# A helical minibinder against a MafI family immunity protein

The target is a MafI family immunity protein from *Teredinibacter turnerae*, possibly a single domain of it. The binding site is mostly helical, with adjoining loops, and mixes hydrophobic side chains with polar and acidic ones.

Target sequence: MFNLAGEIRQILFSFENSVNGIPCAAKINGFHSGVKDFMLFTLRNAREYLEVGEFLLSFESLCDNLYEIDYPLTKHEIQSLFQIAEIMKLKKERYLFINELGSKISPEEKYSQKSYLS

Starting design, a minibinder of 69 residues: RSPEARRKYLLYIFAAIEVPNESGSPEADRAAKQAGRITHLGFRSGNTPEEVFAELPPLVQDAVRRLLA

Backbone model:
Amino acid sequence: MFNLAGEIRQILFSFENSVNGIPCAAKINGFHSGVKDFMLFTLRNAREYLEVGEFLLSFESLCDNLYEIDYPLTKHEIQSLFQIAEIMKLKKERYLFINELGSKISPEEKYSQKSYLS
Amino acid sequence: RSPEARRKYLLYIFAAIEVPNESGSPEADRAAKQAGRITHLGFRSGNTPEEVFAELPPLVQDAVRRLLA
Repeated sequence: MFNLAGEIRQILFSFENSVNGIPCAAKINGFHSGVKDFMLFTLRNAREYLEVGEFLLSFESLCDNLYEIDYPLTKHEIQSLFQIAEIMKLKKERYLFINELGSKISPEEKYSQKSYLS
Repeated sequence: RSPEARRKYLLYIFAAIEVPNESGSPEADRAAKQAGRITHLGFRSGNTPEEVFAELPPLVQDAVRRLLA
């Protein structure tokens, strides 16, 4: 038996860990506001949905916000998000866009790399 | 979504982030949480940025106006 709430909680915890490594000064591309603050707000919002049993809204708010800022995802993270979507029996076209976020560099590398070069 | 809609989405979220930073009150915290949900659901439902703005708590609306200034 799958524990949907547990799967969502686990991926949110994983994202929180990666977000903590992002420099506070790092900014969203094309916007003068911080990547880290945006992601922490996103994770808090997704956890609040989860806590009231709104699993679909938790998943959708997370994924939509990742896409808005072109947040880099590991292959494992993408697989975990797909697994959650499949448990909820979502049609593929509703989550296939997550593949576009695949990256070989971590968020810490991506956002430190830009800071390093400027 | 369009570049303008994306810009408004981000603007409303950052306005929500700033409200508790400007005031540590429980009211500011609630307004920020509401704005996060309103913004996400509104844009996902196909509402215009103007329609979403109208639904934002007044504290967040004020913050949006300051960020646009």

All structures and outcomes described here come from model predictions, and none from experiment.

In the starting design, binder helix 1 lies across target F31, F38 and F41, while the binder's amino-terminal end meets target E68. Helix 2 faces target E48, Y49, L57, E60 and D64. Mutations always refer to the binder, and each variant is made from and compared with the reference, the best design so far.

## The two helices and the target's aromatic face

F14→L + R37→F scores about level with the starting design. Binder F14 spans target I28, F31, S33, G34 and F38, whereas leucine reaches only F31 and S33. On helix 2, phenylalanine exchanges a salt bridge with target E48 for packing against N45, E48 and Y49. Either both changes are tolerated or their effects offset each other, and the reference stays.

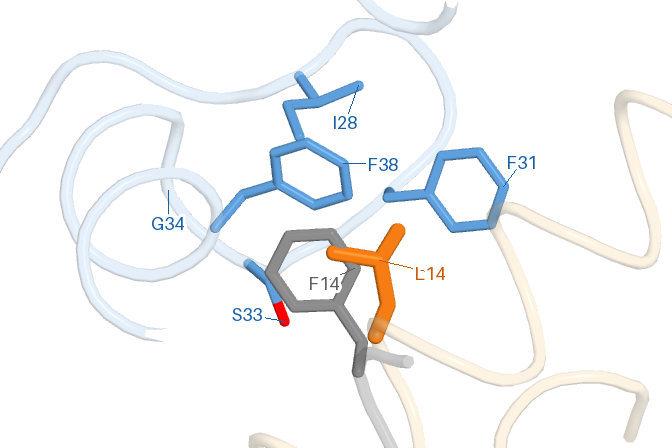
F14→L beside target I28, F31, S33, G34 and F38, with the old side chain gray, the new one orange and target residues blue. Each close-up shows one of several predicted models, with close polar atoms joined by dashes; the text follows the consensus of the predictions, so the two can differ.

R37→E + H40→D is expected to reduce affinity. Glutamate puts a negative charge beside target E48, where arginine made a salt bridge. Aspartate gives up the histidine's contacts with target E60, S61 and D64 and hydrogen-bonds to Y49 instead. Adding two carboxylates opposite an already acidic surface is the likely cost.

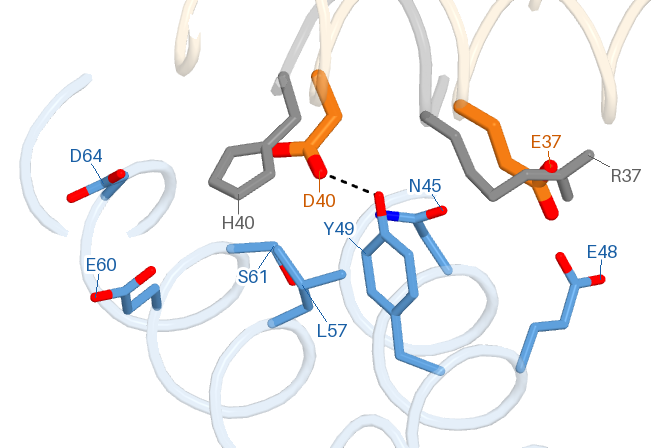
R37→E + H40→D, with target E48, Y49, E60, S61 and D64.

G36→K + L41→I is predicted to bind much more weakly. Lysine packs against target F41 and hydrogen-bonds to N45, and isoleucine keeps the contact with target L57. However, binder I13, A16 and I17 lose their contacts with target F38, F41 and D37, respectively. A long side chain in place of glycine may push helix 1 out of position.

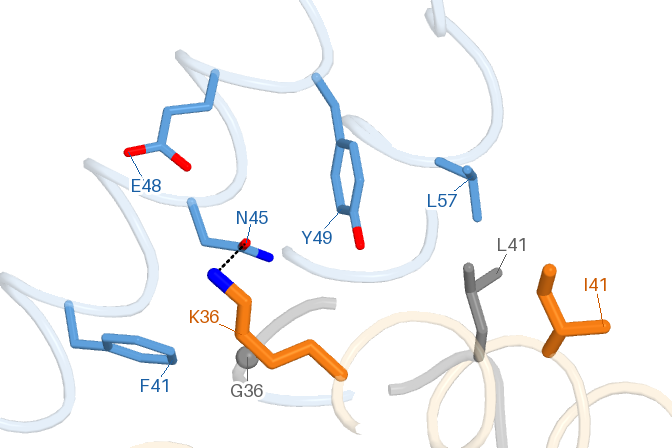
G36→K + L41→I, with target F41, N45 and L57.

F14→K + A32→R scores below the reference. Lysine retains only target F31 and S33, and position 32 merely grazes target F41 with either side chain. Leucine made the same reduced contacts at position 14 without an overall penalty, so the trouble may be the charge brought to a hydrophobic patch, although the arginine could contribute.

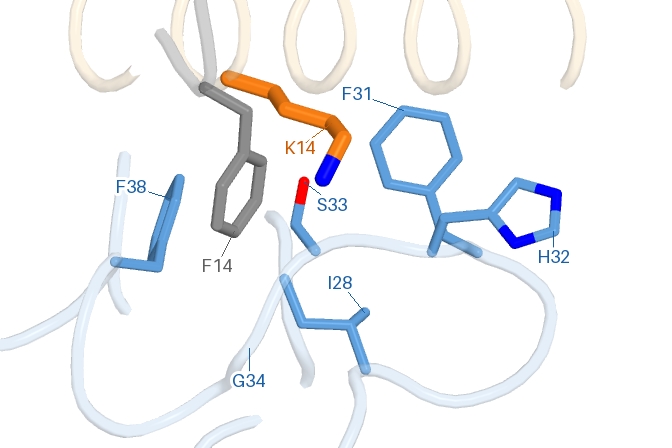
F14→K, with target I28, F31, S33, G34 and F38.

R7→Q + P20→E is predicted to bind more tightly and becomes the reference. Glutamine settles against target F31, which the arginine hardly reached. Binder P20 had no stable contact, while glutamate forms a salt bridge with target R44, a basic residue in a largely acidic site. Either gain could outweigh the contact lost between binder L41 and target L57.

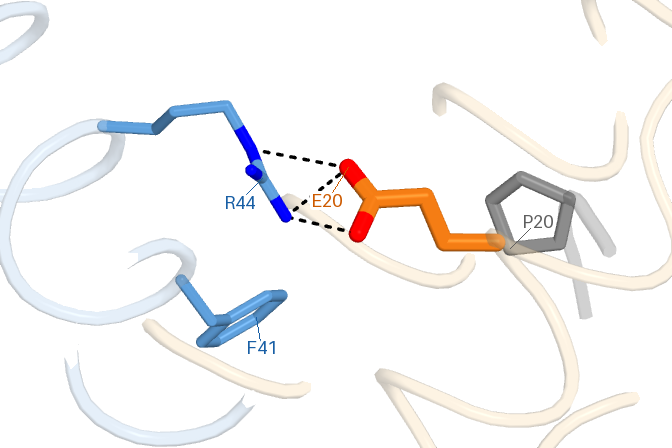
P20→E, with target F41 and R44.

Y9→F + E18→R scores far below the new reference. Removing the tyrosine hydroxyl ends a hydrogen bond to target N65, and the remaining ring only brushes target E68. Position 18 has no stable target contact before or after, but its charge reversal might affect the binder's own helix or the overall electrostatics. The pair does not show which mutation is responsible.

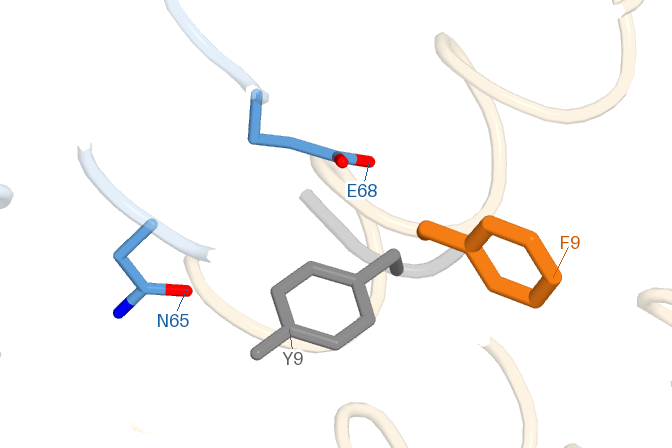
Y9→F, with target N65 and E68.

With A16→L + R37→N, the binder is predicted to bind worse. Leucine touches target F41, as alanine did. Asparagine hydrogen-bonds to target Y49 but cannot form the salt bridge with E48. Binder K33 also loses its salt bridge with that glutamate, and binder H40 lets go of target D64, so weaker polar pairing along helix 2 is a plausible cause.

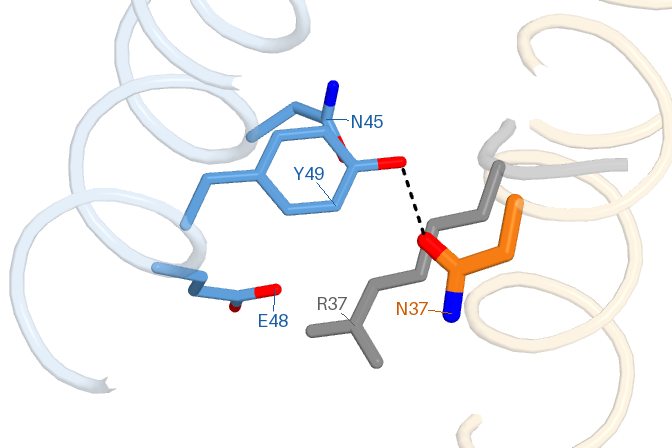
R37→N, with target N45, E48 and Y49.

L10→F + A16→W is expected to hurt badly. Both larger residues reach further: position 10 adds target I28, E68 and I69 to F31 and F38, and position 16 adds target N45 to F41. Meanwhile, binder Y9, I13 and I17 lose packing against target N65, F41 and D37, respectively. The new rings probably make their contacts by displacing their neighbors.

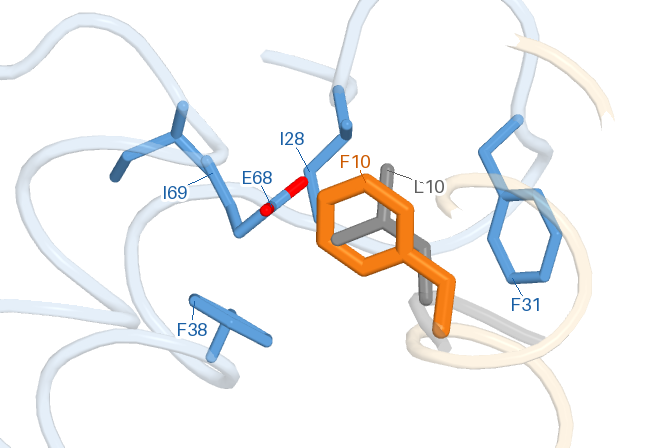
L10→F, with target I28, F31, F38, E68 and I69.

L10→F + F14→A + G36→L also scores far below the reference. The model cannot place this binder with confidence, so no new contacts can be read. The mutations remove a broadly packed ring at position 14 and add bulk at positions facing target F31, F38 and F41, which may spoil the fit in several places at once.

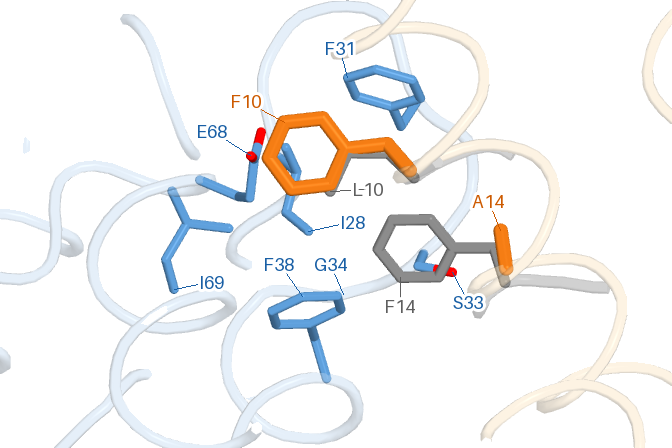
L10→F + F14→A, with target I28, F31, S33, G34 and F38.

## The acidic flanks and the central packing

Q7→E + H40→D + L41→E is expected to reduce affinity sharply. Position 7 largely slips off target F31. Both new carboxylates on helix 2 hydrogen-bond to target Y49, but binder D40 sits close to target D64, whose negative charge it shares and with which histidine made a hydrogen bond. Repulsion probably outweighs the new bonds.

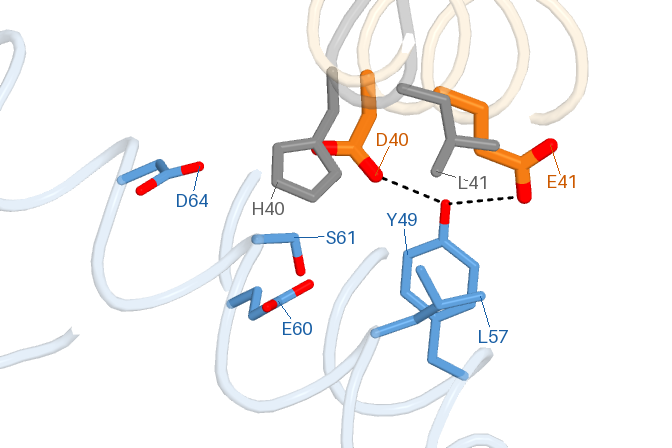
H40→D + L41→E, with target Y49, L57, E60, S61 and D64.

R1→Y + Q7→V is predicted to bind far worse. Binder R1 packs against target E68 and forms a salt bridge with it, while tyrosine only skims target Y67 and E68. Valine preserves the contact with target F31. The lost charge pair is the visible explanation, though valine's poor fit to helical backbones may add to it.

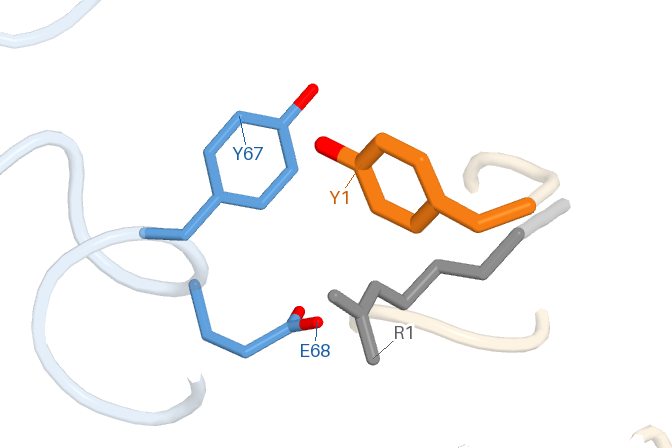
R1→Y, with target Y67 and E68.

I13→T + G36→A is expected to enhance affinity, and both mutations are carried forward. The smaller threonine still packs against target F38 and F41. Alanine supplies a methyl group that rests on target F41, which glycine scarcely reached, and binder H40 and L41 both gain contact with target L57. These modest size changes may let the helices seat more closely, and alanine generally stabilizes a helix better than glycine.

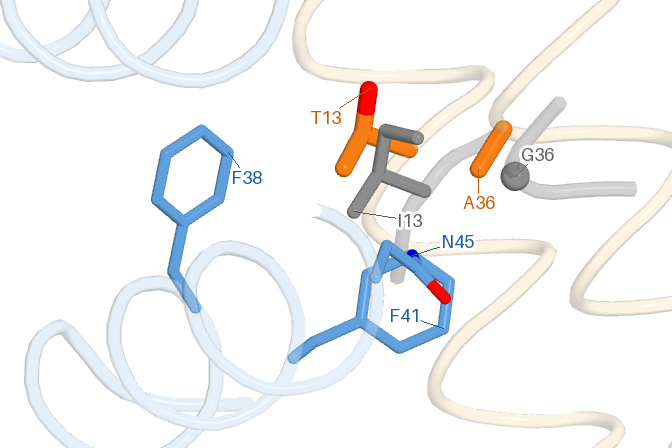
I13→T + G36→A, with target F38, F41 and N45.

R6→Q + A16→G scores far below this reference. Glutamine keeps the hydrogen bond to the backbone of target E68 but loses the arginine's packing and salt bridge there. Glycine removes the methyl contact with target F41 and may loosen helix 1. Both ends of that helix thus lose a hold on the target.

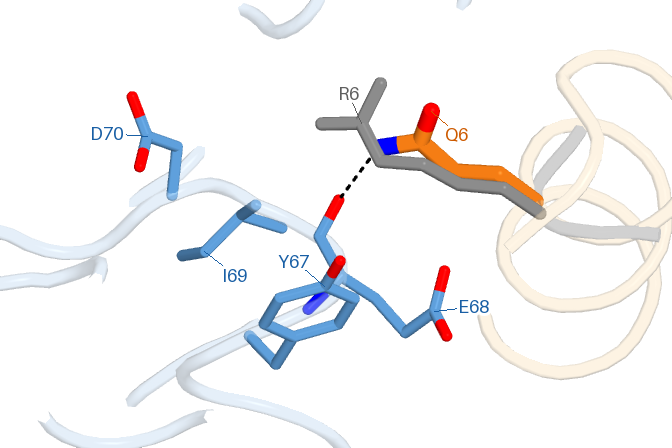
R6→Q, with target Y67, E68, I69 and D70.

L11→I + H40→D is expected to hurt. Isoleucine touches target F31 just as leucine does. Aspartate again turns to target Y49 and keeps S61, but abandons L57, E60 and the hydrogen bond to D64. All three variants containing binder D40 have lost ground, suggesting that an acid is unsuitable here, although it never appears alone.

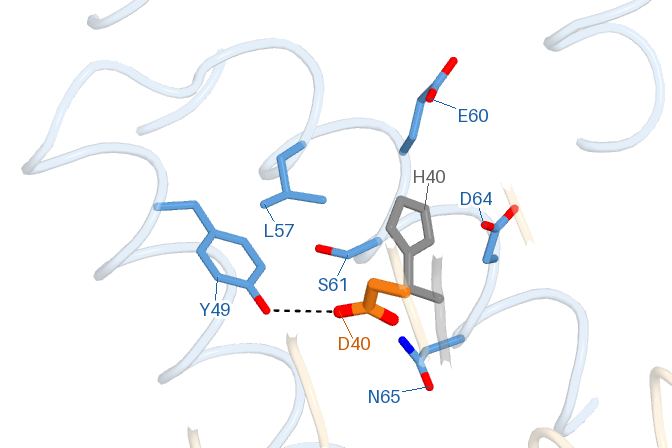
H40→D, with target Y49, L57, E60, S61 and D64.

F14→L + I17→L is expected to leave affinity about unchanged, and the reference is kept. This time leucine at position 14 preserves all the ring's contacts, with target I28, F31, S33 and F38. Position 17 keeps target D37 and F41 while losing F38. These positions seem to accept some variation in hydrophobic shape.

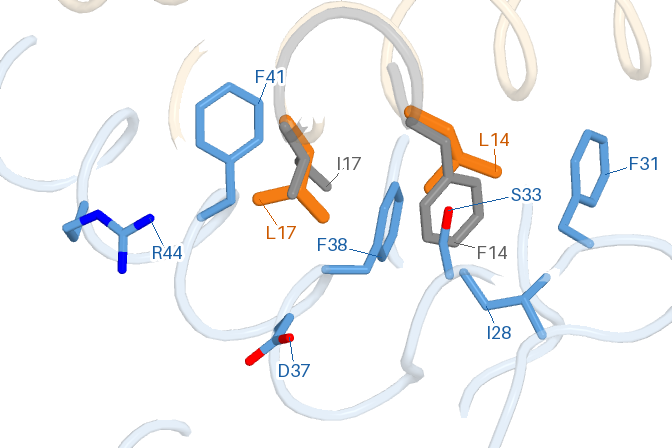
F14→L + I17→L, with target I28, F31, S33, D37, F38 and F41.

L11→N + A16→R is predicted to bind far more weakly, and no reliable arrangement of the complex emerges. The original residues make nonpolar contacts with target F31 and F41. Replacing them with a polar group and a long charged one plausibly disrupts both, and arginine would also lie near the positive charge of target R44.

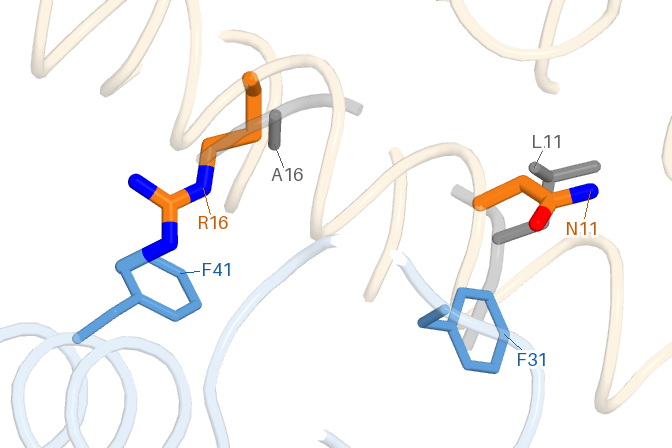
L11→N + A16→R, with target F31 and F41.

## The edges of the site and the loop around target F31

Y9→F + T39→I + R44→K scores above the reference and replaces it. Binder F9 loses the hydrogen bond to target N65 but now packs against F38 as well as E68. Binder K44 keeps a salt bridge with target D64, loses the one with E60, and avoids the arginine's close approach to the positive target R94. Position 39 makes no stable target contact. Binder R6 and Q7 gain hydrogen bonds to the backbone of target N29 and G30.

No single mutation can take the credit. Because Y9→F also appeared in a much poorer variant, the hydroxyl seems dispensable at least in this setting, and the earlier loss may owe more to E18→R.

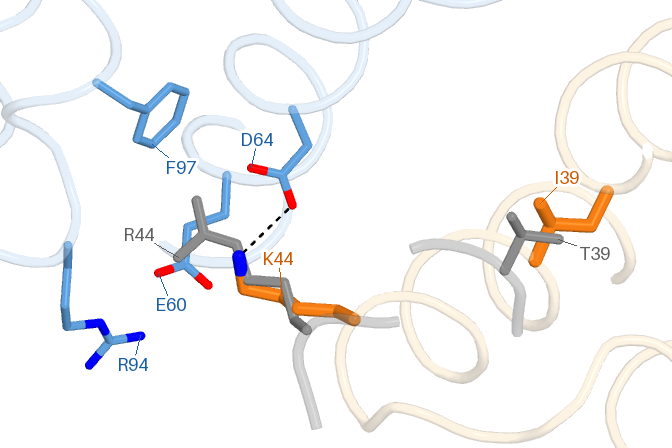
T39→I + R44→K, with target E60, D64, R94 and F97.

F14→Y + E20→P + H40→Y is expected to reduce affinity greatly. Both tyrosines keep the existing packing and add hydrogen bonds, position 14 to the backbone of target G34 and position 40 to target E60, S61 and D64. Proline, however, loses the salt bridge with target R44 and the contact with F41, and the two hydrogen bonds to the target's N29–G30 backbone disappear. These losses, perhaps with the cost of burying hydroxyls, appear to dominate.

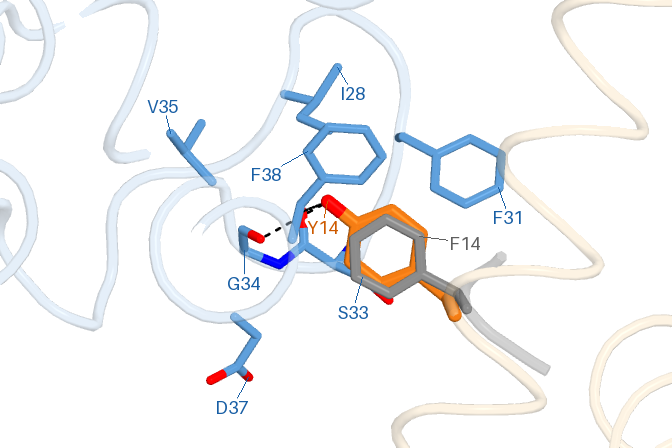
F14→Y, with target I28, F31, S33, G34 and F38.

R1→K + F14→L scores about the same as the reference and is not carried forward. Lysine reproduces the packing and salt bridge with target E68, suggesting that position 1 needs a positive charge more than arginine itself. Leucine again covers only target F31 and S33, while binder L11 and I17 regain contacts with target F31 and D37, possibly compensating.

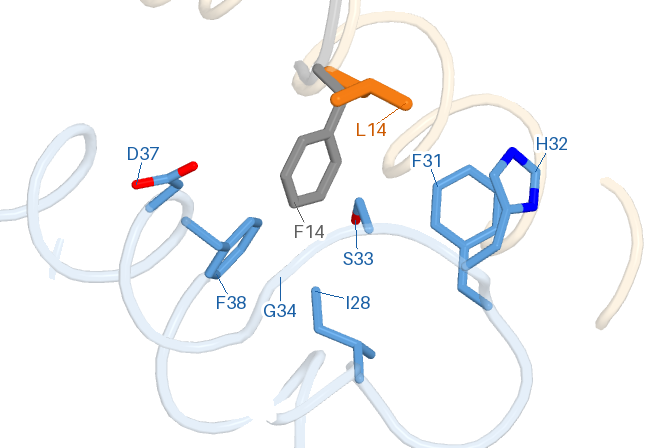
F14→L, with target I28, F31, S33, G34 and F38.

## The interface as a whole

The best design carries R7→Q + Y9→F + I13→T + P20→E + G36→A + T39→I + R44→K. It is predicted to bind far better than the starting design, and its interface is modelled with confidence.

Final sequence: RSPEARQKFLLYTFAAIEVENESGSPEADRAAKQAARIIHLGFKSGNTPEEVFAELPPLVQDAVRRLLA

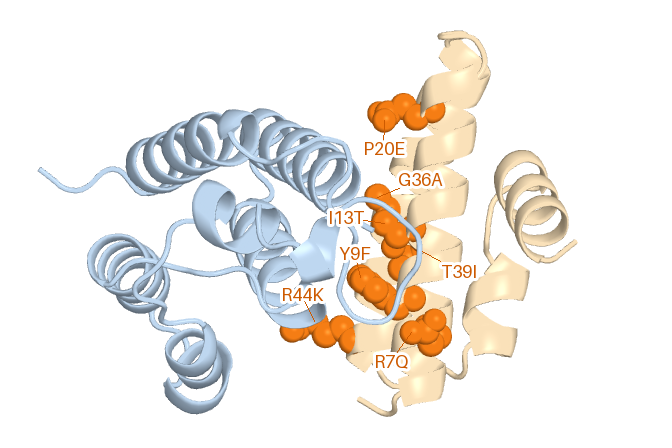
The whole final complex, with the target pale blue, the binder pale orange and side chains that differ from the start as orange spheres.

Since mutations always came in groups, preferences at individual positions remain inferences. The predictions favor a closely fitted, mostly hydrophobic surface over target F31, F38 and F41. Binder F9, L10, T13, F14 and I17 supply it, with leucine tolerated at 14 and 17. Alanine is favored at binder positions 16 and 36, opposite target F41. Every variant with a larger residue at either position scores lower, as does the one with glycine at 16.

Around this center, the predictions favor complementary charge. Positive residues at binder positions 1 and 6 meet target E68, binder K33 meets target E48, and binder K44 meets target D64. Binder R37 ends up paired with target E54, although a variant with phenylalanine there holds level. An acid is favored at binder position 20, opposite target R44. Binder Q7 suits the loop at target G30 and F31, H40 lies along target E60, S61 and D64, and L41 covers target L57.

The changes to avoid, according to these predictions, are acids at binder positions 37, 40 and 41, loss of the positive charges near target E68, a charged or very small residue at 14, and added bulk at 10, 16 or 36. Extra contacts do not make a better design when they come at the expense of the surrounding fit.